Client: A leucine on one of the target's helices sits where the antibody's heavy and light chains meet. I want to understand the site around it. The target is an eL8/eL30/eS12/Gadd45 domain-containing ribosomal protein from unclassified Gemmatimonadota, possibly just one domain of it.

Target: MTDAVTRLLGLGLRARRVVLGVAGVRARLQRGRLACVVLAADASPRTRDKVERLALARGVPVVRGPAAERLGAGLGRAAVQAVGVADAGLARGLVASSGG

Starting antibody Fv: VH: EVQLQESGPSLVKPSQTLSLTCSVTGDSVRYYIWSWIRKFPGNKLEYMGYIQVEGGTKYHPSLKSRISITRDTSKNQYYLQLNSVTTEDTATYYCARLSPDYWGQGTSVTVSS VL: DIVLTQSPATLSVTPGDSVSLSCRASQSVSDLLHWYQQKSHESPRLLIKYATESVSGIPSRFSGSGSGTDFTLSINSVETEDFGMYFCQQRNILPFTFGGGTKLEIK

Computed backbone of the complex, before any changes:
């Protein structure tokens, strides 16, 4: 599950279909250009609330990710608390991998 | 083309549980955010709550103690359950996808003895 | 809860008139305000999203303006099919709330 999520996001990053980080995700949500958001399991309550509220306001579902350090490692980064996914097909793959 | 259709009883007695089904075609209830909205006599609309990916739900605070929204991805349906109804729950109930917007036709429910 | 106050409650016009419908929020909702039309025996129909954005399939005579707390839906040259109820909805903070509606009717 977790490895499938990070693998799919890595493919998306190479195809320029994702945006990394809370600030980037929130900026993209303002434009309504995301299919889903992956939020790190250990994101602070404040960060989680800010991202989730804006995602909901824009009709964008939120997928639970692994801890920020694991999420970042799978993307060639240190820690990443949020990932925005612009591509609908990638978003569907992530949802399928997370269960439902 | 995405289509939503509500189904369920048109008459429910007070204190009983209202159960409605939204049948979805054209996309999977597994994706997006799926909502229930109701319109009271007198044209007042109320957003009741939603279910999204991974089964996460959020509800209107005034309904939180008696509402449940669930889904069955194999049947491509999602459901509203409202416990302990009163005549104040008489309304037209809509299922809807939050964004992009698709709405069902609505189903009228009367709560009466 | 964020209260949306729509005015006027009823607007009586002749086809061809241009009209403006007001929606005022009790606190800022940024641009997270949507406009719906609902005709008798129909489900709500999204007309304008995010205060000002057009919706595919909606006639260009419908337009939206405003941000924060004051919002306007404009209908340029009302047609007979436009009569019905109009609602604003905010999606900034749960519970998402709707205005009380404006009835657009023939004079």
């Amino acid at each position: 599950m977790t490895d499938a999520v990070t693998r799919l996001l890595g493919l998306g990053l190479r195809a320029r279909r994702v945006v990394l980080g809370v600030a980037g995700v929130r900026a993209r949500l303002q434009r309504g250009r995301l299919a889903c958001v992956v939020l790190a399991a250990d994101a602070s309550p404040r960060t989680r609330d800010k991202v989730e509220r804006l995602a909901l306001a824009r009709g964008v579902p939120v997928v639970r990710g692994p801890a920020a350090e694991r999420l970042g490692a799978g993307l060639g980064r240190a820690a990443v608390q949020a990932v925005g996914v612009a591509d609908a097909g990638l978003a569907r793959g992530l949802v399928a991998s997370s269960g439902g | 083309e995405v289509q939503l259709q509500e189904s369920g009883p048109s008459l429910v007695k007070p204190s009983q549980t209202l159960s409605l089904t939204c049948s979805v075609t054209g996309d999977s209830v597994r994706y997006y955010i799926w909502s229930w909205i109701r319109k009271f006599p007198g044209n007042k609309l109320e957003y009741m709550g939603y279910i999204q990916v991974e089964g996460g739900t959020k509800y209107h605070p005034s309904l939180k103690s008696r509402i449940s929204i669930t889904r069955d991805t194999s049947k491509n349906q999602y459901y509203l359950q409202l416990n302990s109804v009163t005549t104040e729950d008489t309304a037209t109930y809509y299922c809807a996808r939050l964004s992009p917007d698709y709405w069902g036709q609505g189903t009228s429910v009367t709560v009466s003895s | 809860d964020i209260v949306l106050t729509q005015s006027p409650a009823t607007l009586s016009v002749t086809p061809g008139d241009s009209v403006s419908l007001s929606c005022r929020a009790s606190q800022s909702v940024s641009d997270l305000l949507h406009w719906y039309q609902q005709k008798s025996h129909e489900s709500p129909r999204l007309l304008i999203k995010y205060a000002t954005e057009s919706v595919s399939g909606i006639p260009s005579r419908f337009s939206g303006s405003g941000s924060g707390t004051d919002f306007t839906l404009s209908i340029n040259s009302v047609e007979t099919e436009d009569f019905g109820m109009y609602f604003c909805q905010q999606r900034n903070i749960l519970p998402f709330t709707f205005g009380g509606g404006t009835k657009l009717e023939i004079k």

Consultant: That is Leu56. Numbering is sequential along each chain; I label antibody residues heavy or light, and unlabelled ones are the target's. Every structure and outcome here is a model's plausible estimate, and none is measured. Each variant is compared with the parent sequence, the best design so far.

Client: Take heavy Tyr31Leu/Glu54Ser. Heavy Tyr31 lies against Arg92 and Val95. Heavy Glu54 contacts Val63, forms a salt bridge with Arg64, and hydrogen-bonds to its backbone and to Ser98.

Consultant: The predicted effect is strongly negative, and the model cannot place the antibody reliably. Shrinking both side chains probably removes too much support, though their shares cannot be separated.

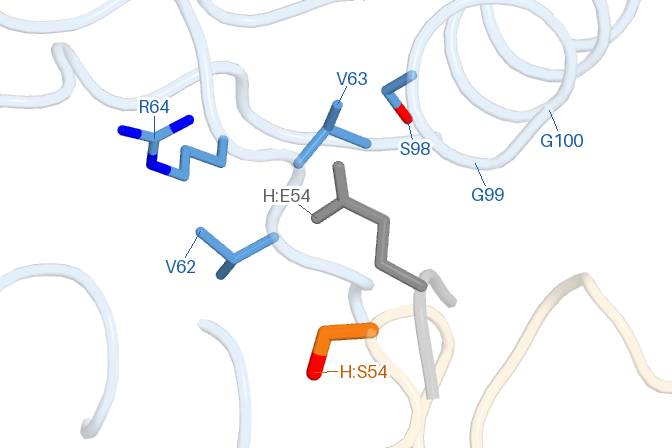
Heavy Glu54Ser near target Val63, Arg64 and Ser98, with the old side chain gray, the new one orange and the target blue. Here and below, any dashes link polar atoms that lie close in one sampled model; the description keeps to bonds found in a majority of the models.

Client: What about heavy Glu54Gln with light Phe96Tyr? The phenylalanine, in CDR-L3, rests on Leu56.

Consultant: This ranks far higher and becomes the parent sequence. Heavy Gln54 gives up the salt bridge but keeps both hydrogen bonds, and heavy Val53 gains contact with Val63. Light Tyr96 only grazes Leu56 and Ala57. A neutral amide may suit the edge of the target's strand, but either mutation could be responsible.

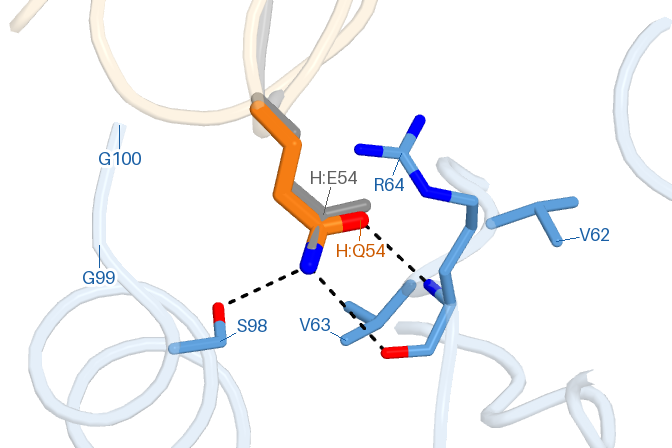
Heavy Glu54Gln beside target Val63, Arg64 and Ser98.

Client: And heavy Ile33Leu with light Tyr50Ser? The isoleucine covers Leu56, Gly59 and Pro61, while the tyrosine leans on Arg58.

Consultant: It scores below the parent sequence. Heavy Leu33 keeps those contacts and adds Val60, but light Ser50 scarcely reaches Arg58. Losing the ring against the arginine may be the cost, or leucine may fit less well.

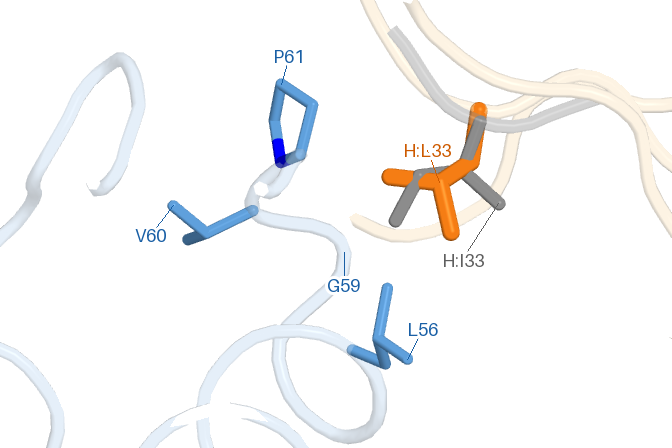
Heavy Ile33Leu with target Leu56, Gly59, Val60 and Pro61.

Client: Heavy Arg30 contacts Val95, and light Arg91 just brushes Ala57. How does heavy Arg30Glu with light Arg91Trp fare?

Consultant: The pair is predicted to be neutral. Heavy Glu30 has little contact, light Trp91 settles against Ala57, and heavy Tyr31 picks up Pro61, Ala91 and a hydrogen bond to the Ala35 backbone. Gains and losses may cancel. The parent sequence stays.

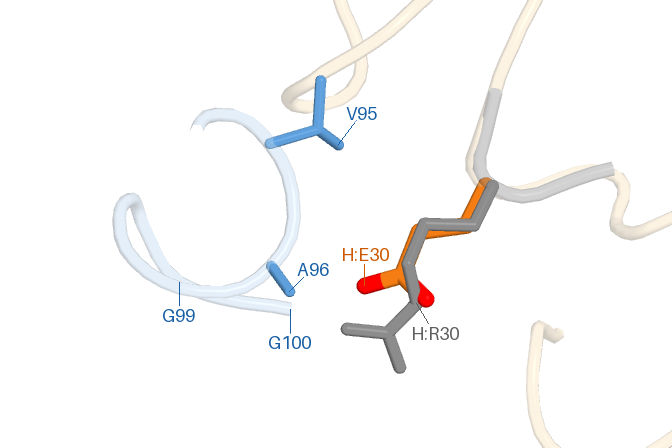
Heavy Arg30Glu near target Val95 and Gly100.

Client: Neither heavy Gly56 nor heavy Lys58, in CDR-H2, touches the target consistently. What does Gly56Ile/Lys58Ser do?

Consultant: Its predicted effect is positive, so both mutations carry forward. Heavy Ile56 lies against Arg64, while heavy Ser58 makes no lasting contact. The added nonpolar surface may help, as may removing a positive charge near an arginine-rich site.

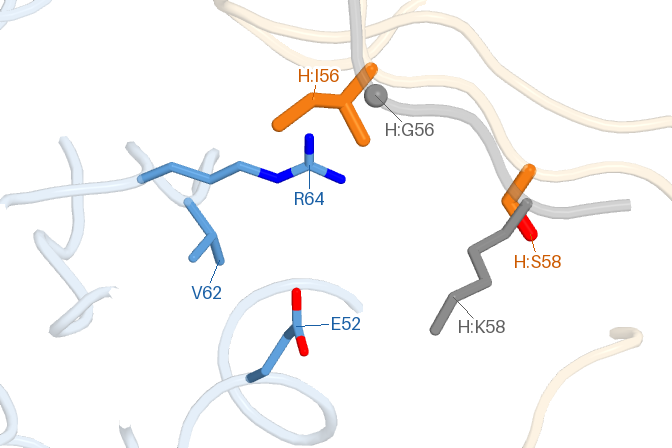
Heavy Gly56Ile/Lys58Ser with target Glu52, Val62 and Arg64.

Client: Consider heavy Tyr31Ser with light Tyr96Phe. The first tyrosine spans Arg92 and Val95; the second skims Leu56 and Ala57.

Consultant: That ranks much lower. Light Phe96 regains Leu56, but heavy Ser31 hardly meets Arg92. The salt bridge from heavy Asp27 and hydrogen bond from heavy Tyr32 to that arginine disappear, as does the bond from heavy Gln54 to Ser98. The ring at heavy 31 may organize this region, although the light-chain reversal could also hurt.

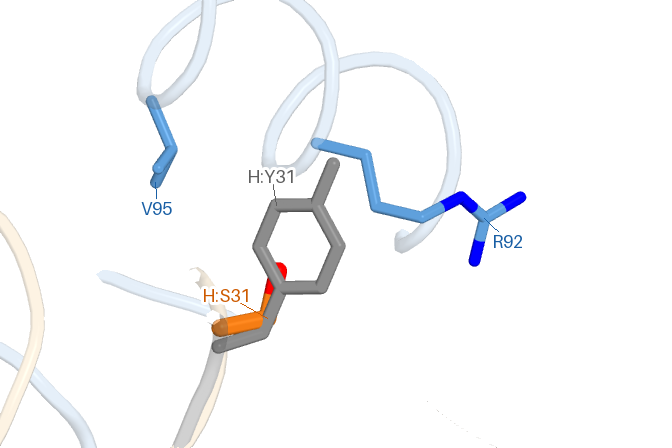
Heavy Tyr31Ser beside target Arg92 and Val95.

Client: What of heavy Tyr31Asp with light Asp31Glu? That replaces the ring against Arg92 and Val95, and an aspartate now only faintly touching Arg58.

Consultant: The variant is predicted to be strongly deleterious, with no dependable binding arrangement. A carboxylate could pair with arginine in principle, but it probably cannot replace a broad ring over the arginine's carbon chain and the valine.

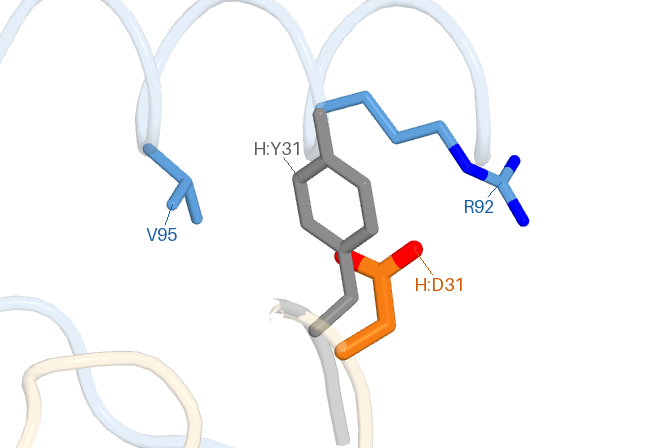
Heavy Tyr31Asp laid onto the earlier design's pose, with target Arg92 and Val95.

Client: Heavy Ser99, in CDR-H3, skirts Ala57, Arg58 and Gly59, and light Tyr96 skirts Leu56 and Ala57. Suppose we make heavy Ser99Val with light Tyr96Ser?

Consultant: It scores far below the parent sequence. Heavy Val99 remains marginal and light Ser96 loses contact, though light Tyr50 gains a hydrogen bond to the Arg58 backbone. These small changes do not explain the drop. The lost ring may have supported the junction between the antibody's chains.

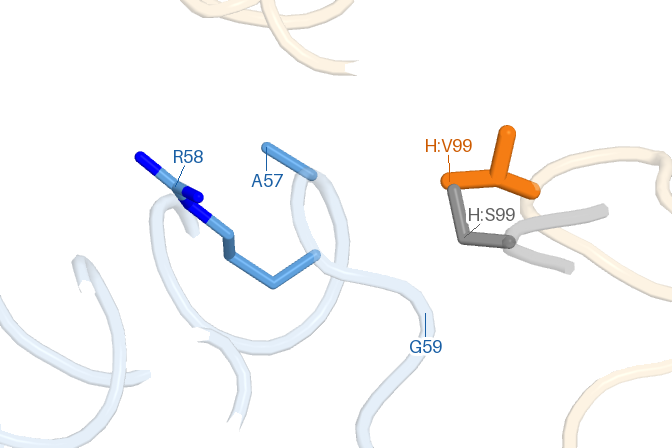
Heavy Ser99Val near target Ala57, Arg58 and Gly59.

Client: And heavy Ser99Asp with light Tyr50Thr, changing that same serine and the ring against Arg58?

Consultant: The ranking is essentially unchanged, and neither is kept. Heavy Asp99 now contacts Arg58 while light Thr50 nearly lets go. An acid beside the arginine may offset the missing ring, though no salt bridge is modelled.

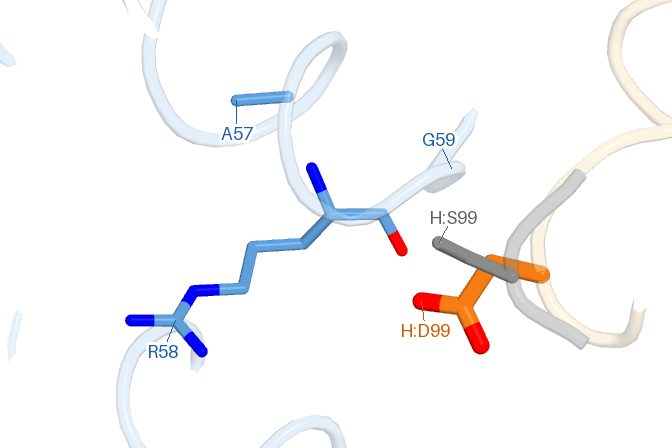
Heavy Ser99Asp near target Ala57, Arg58 and Gly59.

Client: Heavy Asp27 has its salt bridge to Arg92, and heavy Tyr32 its hydrogen bond. What happens with Asp27Glu/Tyr32Ala?

Consultant: The predicted effect is neutral, leaving the parent sequence in place. Neither new residue holds on to the target. Those polar links appear dispensable, perhaps because water competes well for an exposed arginine.

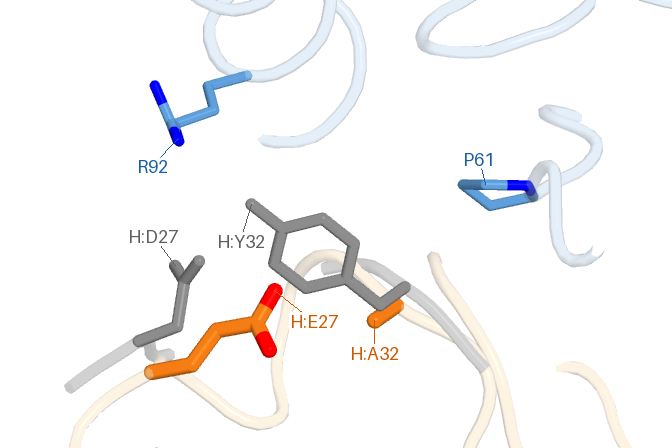
Heavy Asp27Glu/Tyr32Ala with target Pro61 and Arg92.

Client: How about heavy Tyr50Phe with light Asn92Asp? The tyrosine sits on Leu56, and the asparagine hydrogen-bonds to Arg53.

Consultant: This scores above the parent sequence and replaces it. Heavy Phe50 keeps Leu56, light Asp92 forms a salt bridge with Arg53, and light Ile93 also meets that arginine. Both the charge pairing and a less polar ring beside leucine are plausible contributors.

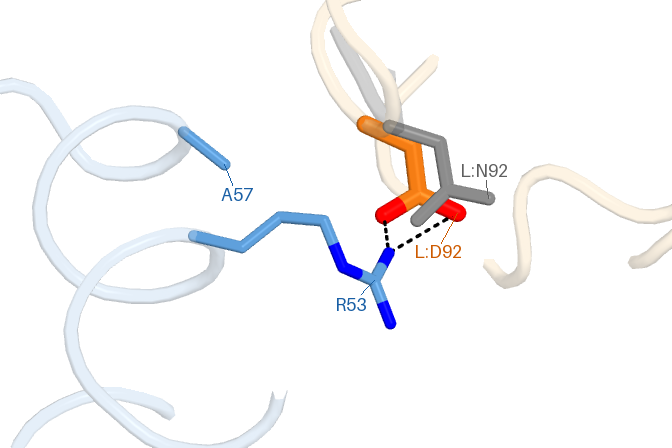
Light Asn92Asp with target Arg53 and Ala57.

Client: Take heavy Tyr32Asn/Ile33Trp, altering the hydrogen bond to Arg92 and the contact with Leu56, Gly59 and Pro61.

Consultant: It ranks far lower, and the model finds no trustworthy placement. Since alanine was tolerated at heavy 32, I suspect the tryptophan, which may be too bulky against the target's loop.

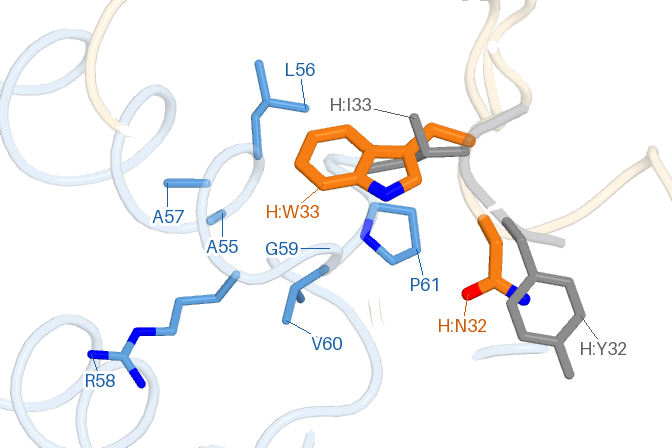
Heavy Tyr32Asn/Ile33Trp laid onto the earlier design's pose, with target Leu56, Gly59 and Pro61.

Client: What about heavy Ile33Val with light Tyr50Asn, at that same isoleucine and the ring on Arg58?

Consultant: The predicted effect is negative. Heavy Val33 retains only Pro61, and light Asn50 has little hold on Arg58. Light Ile93 also loses Arg53. Both replacements are smaller, so thinner packing is the likely cause.

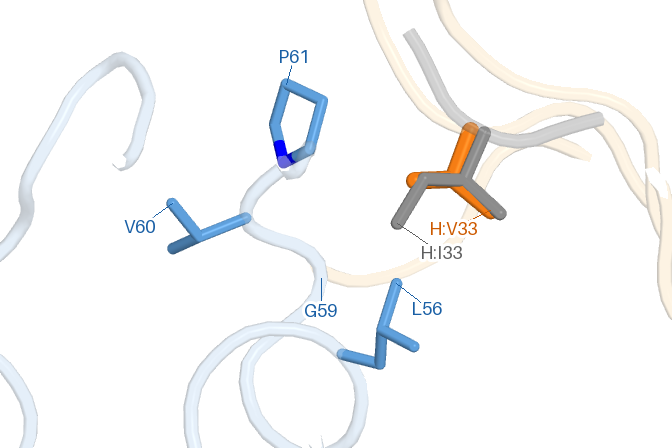
Heavy Ile33Val with target Leu56, Gly59 and Pro61.

Client: And light Tyr50Asn with heavy Phe50Leu? Those rings contact Arg58 and Leu56, respectively.

Consultant: That is predicted to be deleterious. Both new side chains only brush their partners, and a new contact from light Leu32 to Arg58 apparently does not compensate. The rings probably provide reach that these residues lack.

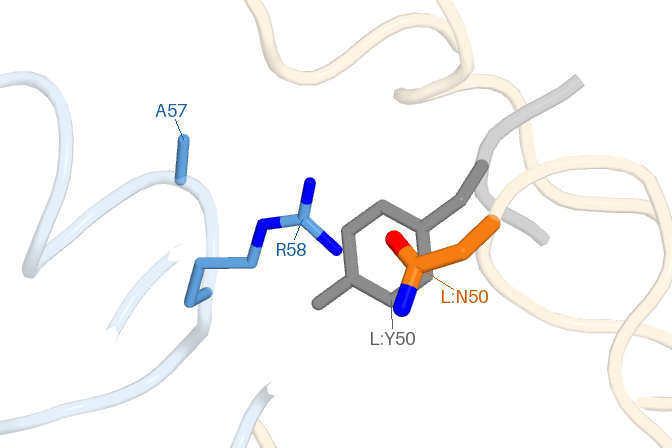
Light Tyr50Asn near target Ala57 and Arg58.

Client: Heavy Gln54 contacts Val63 and hydrogen-bonds to Ser98 and the Arg64 backbone; light Arg91 grazes Ala57. What does heavy Gln54Glu with light Arg91Val give?

Consultant: It scores far below the parent sequence. Yet heavy Glu54 keeps the hydrogen bonds and restores the Arg64 salt bridge, and light Val91 contacts Ala57. Heavy Arg30 loses Val95 and light Ile93 loses Arg53, but the contacts hardly explain so large a fall. Partly burying a charge may be costly, which fits the earlier gain with glutamine, though the valine could be responsible.

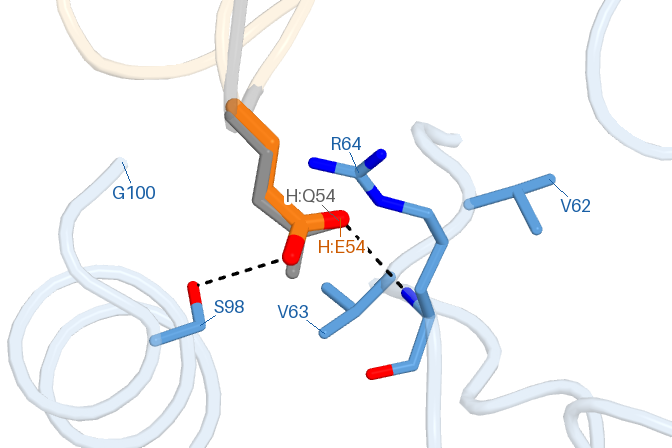
Heavy Gln54Glu beside target Val63, Arg64, Ser98 and Gly100.

Client: Consider heavy Ile33Leu/Phe50Leu. Both existing residues touch Leu56, and the isoleucine also meets Gly59 and Pro61.

Consultant: This ranks lower. Heavy Leu33 preserves those contacts, but heavy Leu50 no longer reaches the target. Leaving Leu56 less covered is the simplest explanation, although leucine at heavy 33 may also carry a cost.

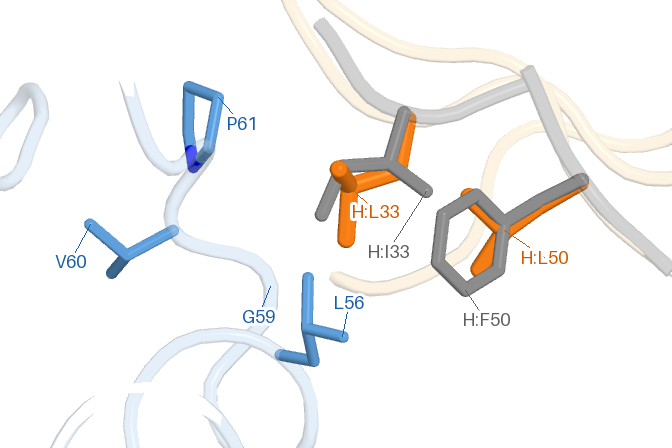
Heavy Ile33Leu/Phe50Leu around target Leu56, Gly59 and Pro61.

Client: And heavy Ile33Phe/Gln54Ser, changing that isoleucine and the glutamine bonded to Arg64 and Ser98?

Consultant: The predicted effect is strongly negative, and the complex cannot be modelled with confidence. The ring may crowd the target's loop, while serine is probably too short to bridge strand and helix.

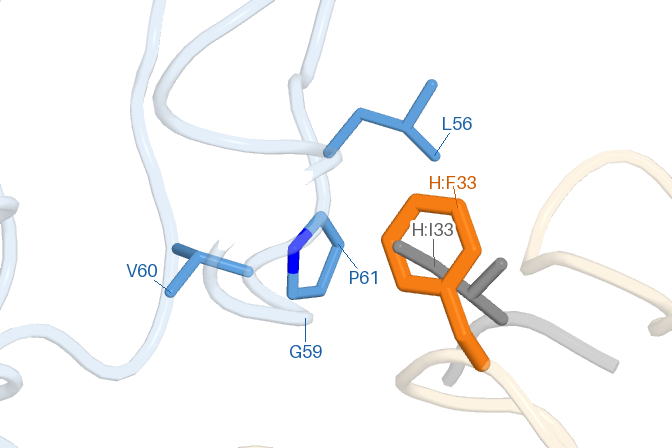
Heavy Ile33Phe with target Leu56, Gly59, Val60 and Pro61.

Client: Heavy Arg30 lies against Val95 and Gly100, and heavy Ser99 brushes Arg58 and Gly59. How does Arg30Gly/Ser99Gln fare?

Consultant: It scores level with the parent sequence and is not kept. Heavy Gly30 makes little contact, heavy Gln99 reaches Arg58, and heavy Tyr31 again gains Ala35, Pro61 and Ala91. The arginine seems replaceable, perhaps because the neighboring ring adjusts.

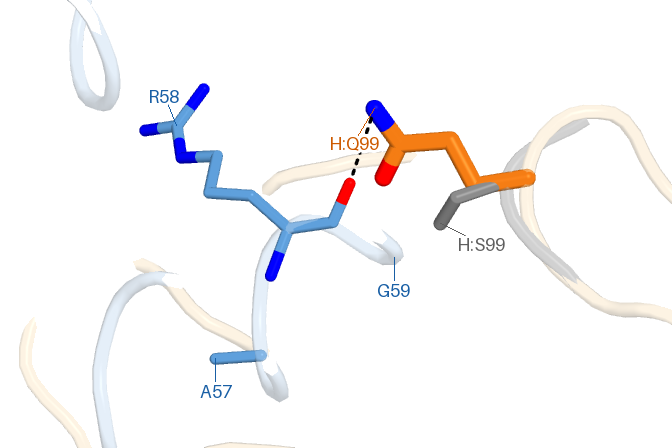
Heavy Ser99Gln near target Ala57, Arg58 and Gly59.

Client: Which design comes out best overall?

Consultant: The one carrying heavy Tyr50Phe/Glu54Gln/Gly56Ile/Lys58Ser and light Asn92Asp/Phe96Tyr. It ranks far above the start, with a confidently predicted interface.

Final sequence: VH: EVQLQESGPSLVKPSQTLSLTCSVTGDSVRYYIWSWIRKFPGNKLEYMGFIQVQGITSYHPSLKSRISITRDTSKNQYYLQLNSVTTEDTATYYCARLSPDYWGQGTSVTVSS VL: DIVLTQSPATLSVTPGDSVSLSCRASQSVSDLLHWYQQKSHESPRLLIKYATESVSGIPSRFSGSGSGTDFTLSINSVETEDFGMYFCQQRDILPYTFGGGTKLEIK

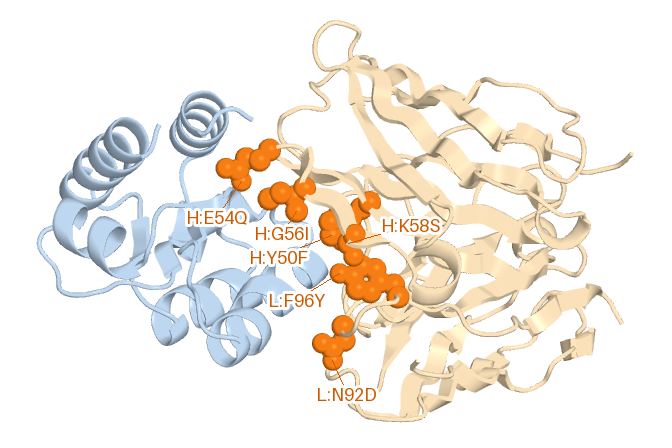
The whole final complex, with the target pale blue, the binder pale orange and side chains that differ from the start as orange spheres.

Client: So what does this target want from a binder?

Consultant: The predictions favor close nonpolar cover for Leu56, Gly59 and Pro61, from isoleucine at heavy 33 and phenylalanine at heavy 50. They favor tyrosine at heavy 31 across Arg92 and Val95, and glutamine at heavy 54 bonding to the Arg64 backbone and Ser98. They also lean toward aspartate at light 92 for Arg53 and tyrosine at light 50 for Arg58, though threonine there is tolerated alongside heavy Asp99. Light Tyr96, heavy Ile56 and heavy Ser58 accompany gains without being prominent in the final interface. Heavy 27, 30 and 32 look more forgiving.

The predictions discourage smaller residues at heavy 31, aromatic or shorter ones at heavy 33, leucine at heavy 50, and serine at heavy 54 or light 96. Nor do they reward an acid beside every arginine: glutamate at heavy 54 makes a salt bridge, yet belongs to lower-ranked designs. Because mutations always come in pairs, each single-position preference remains an inference.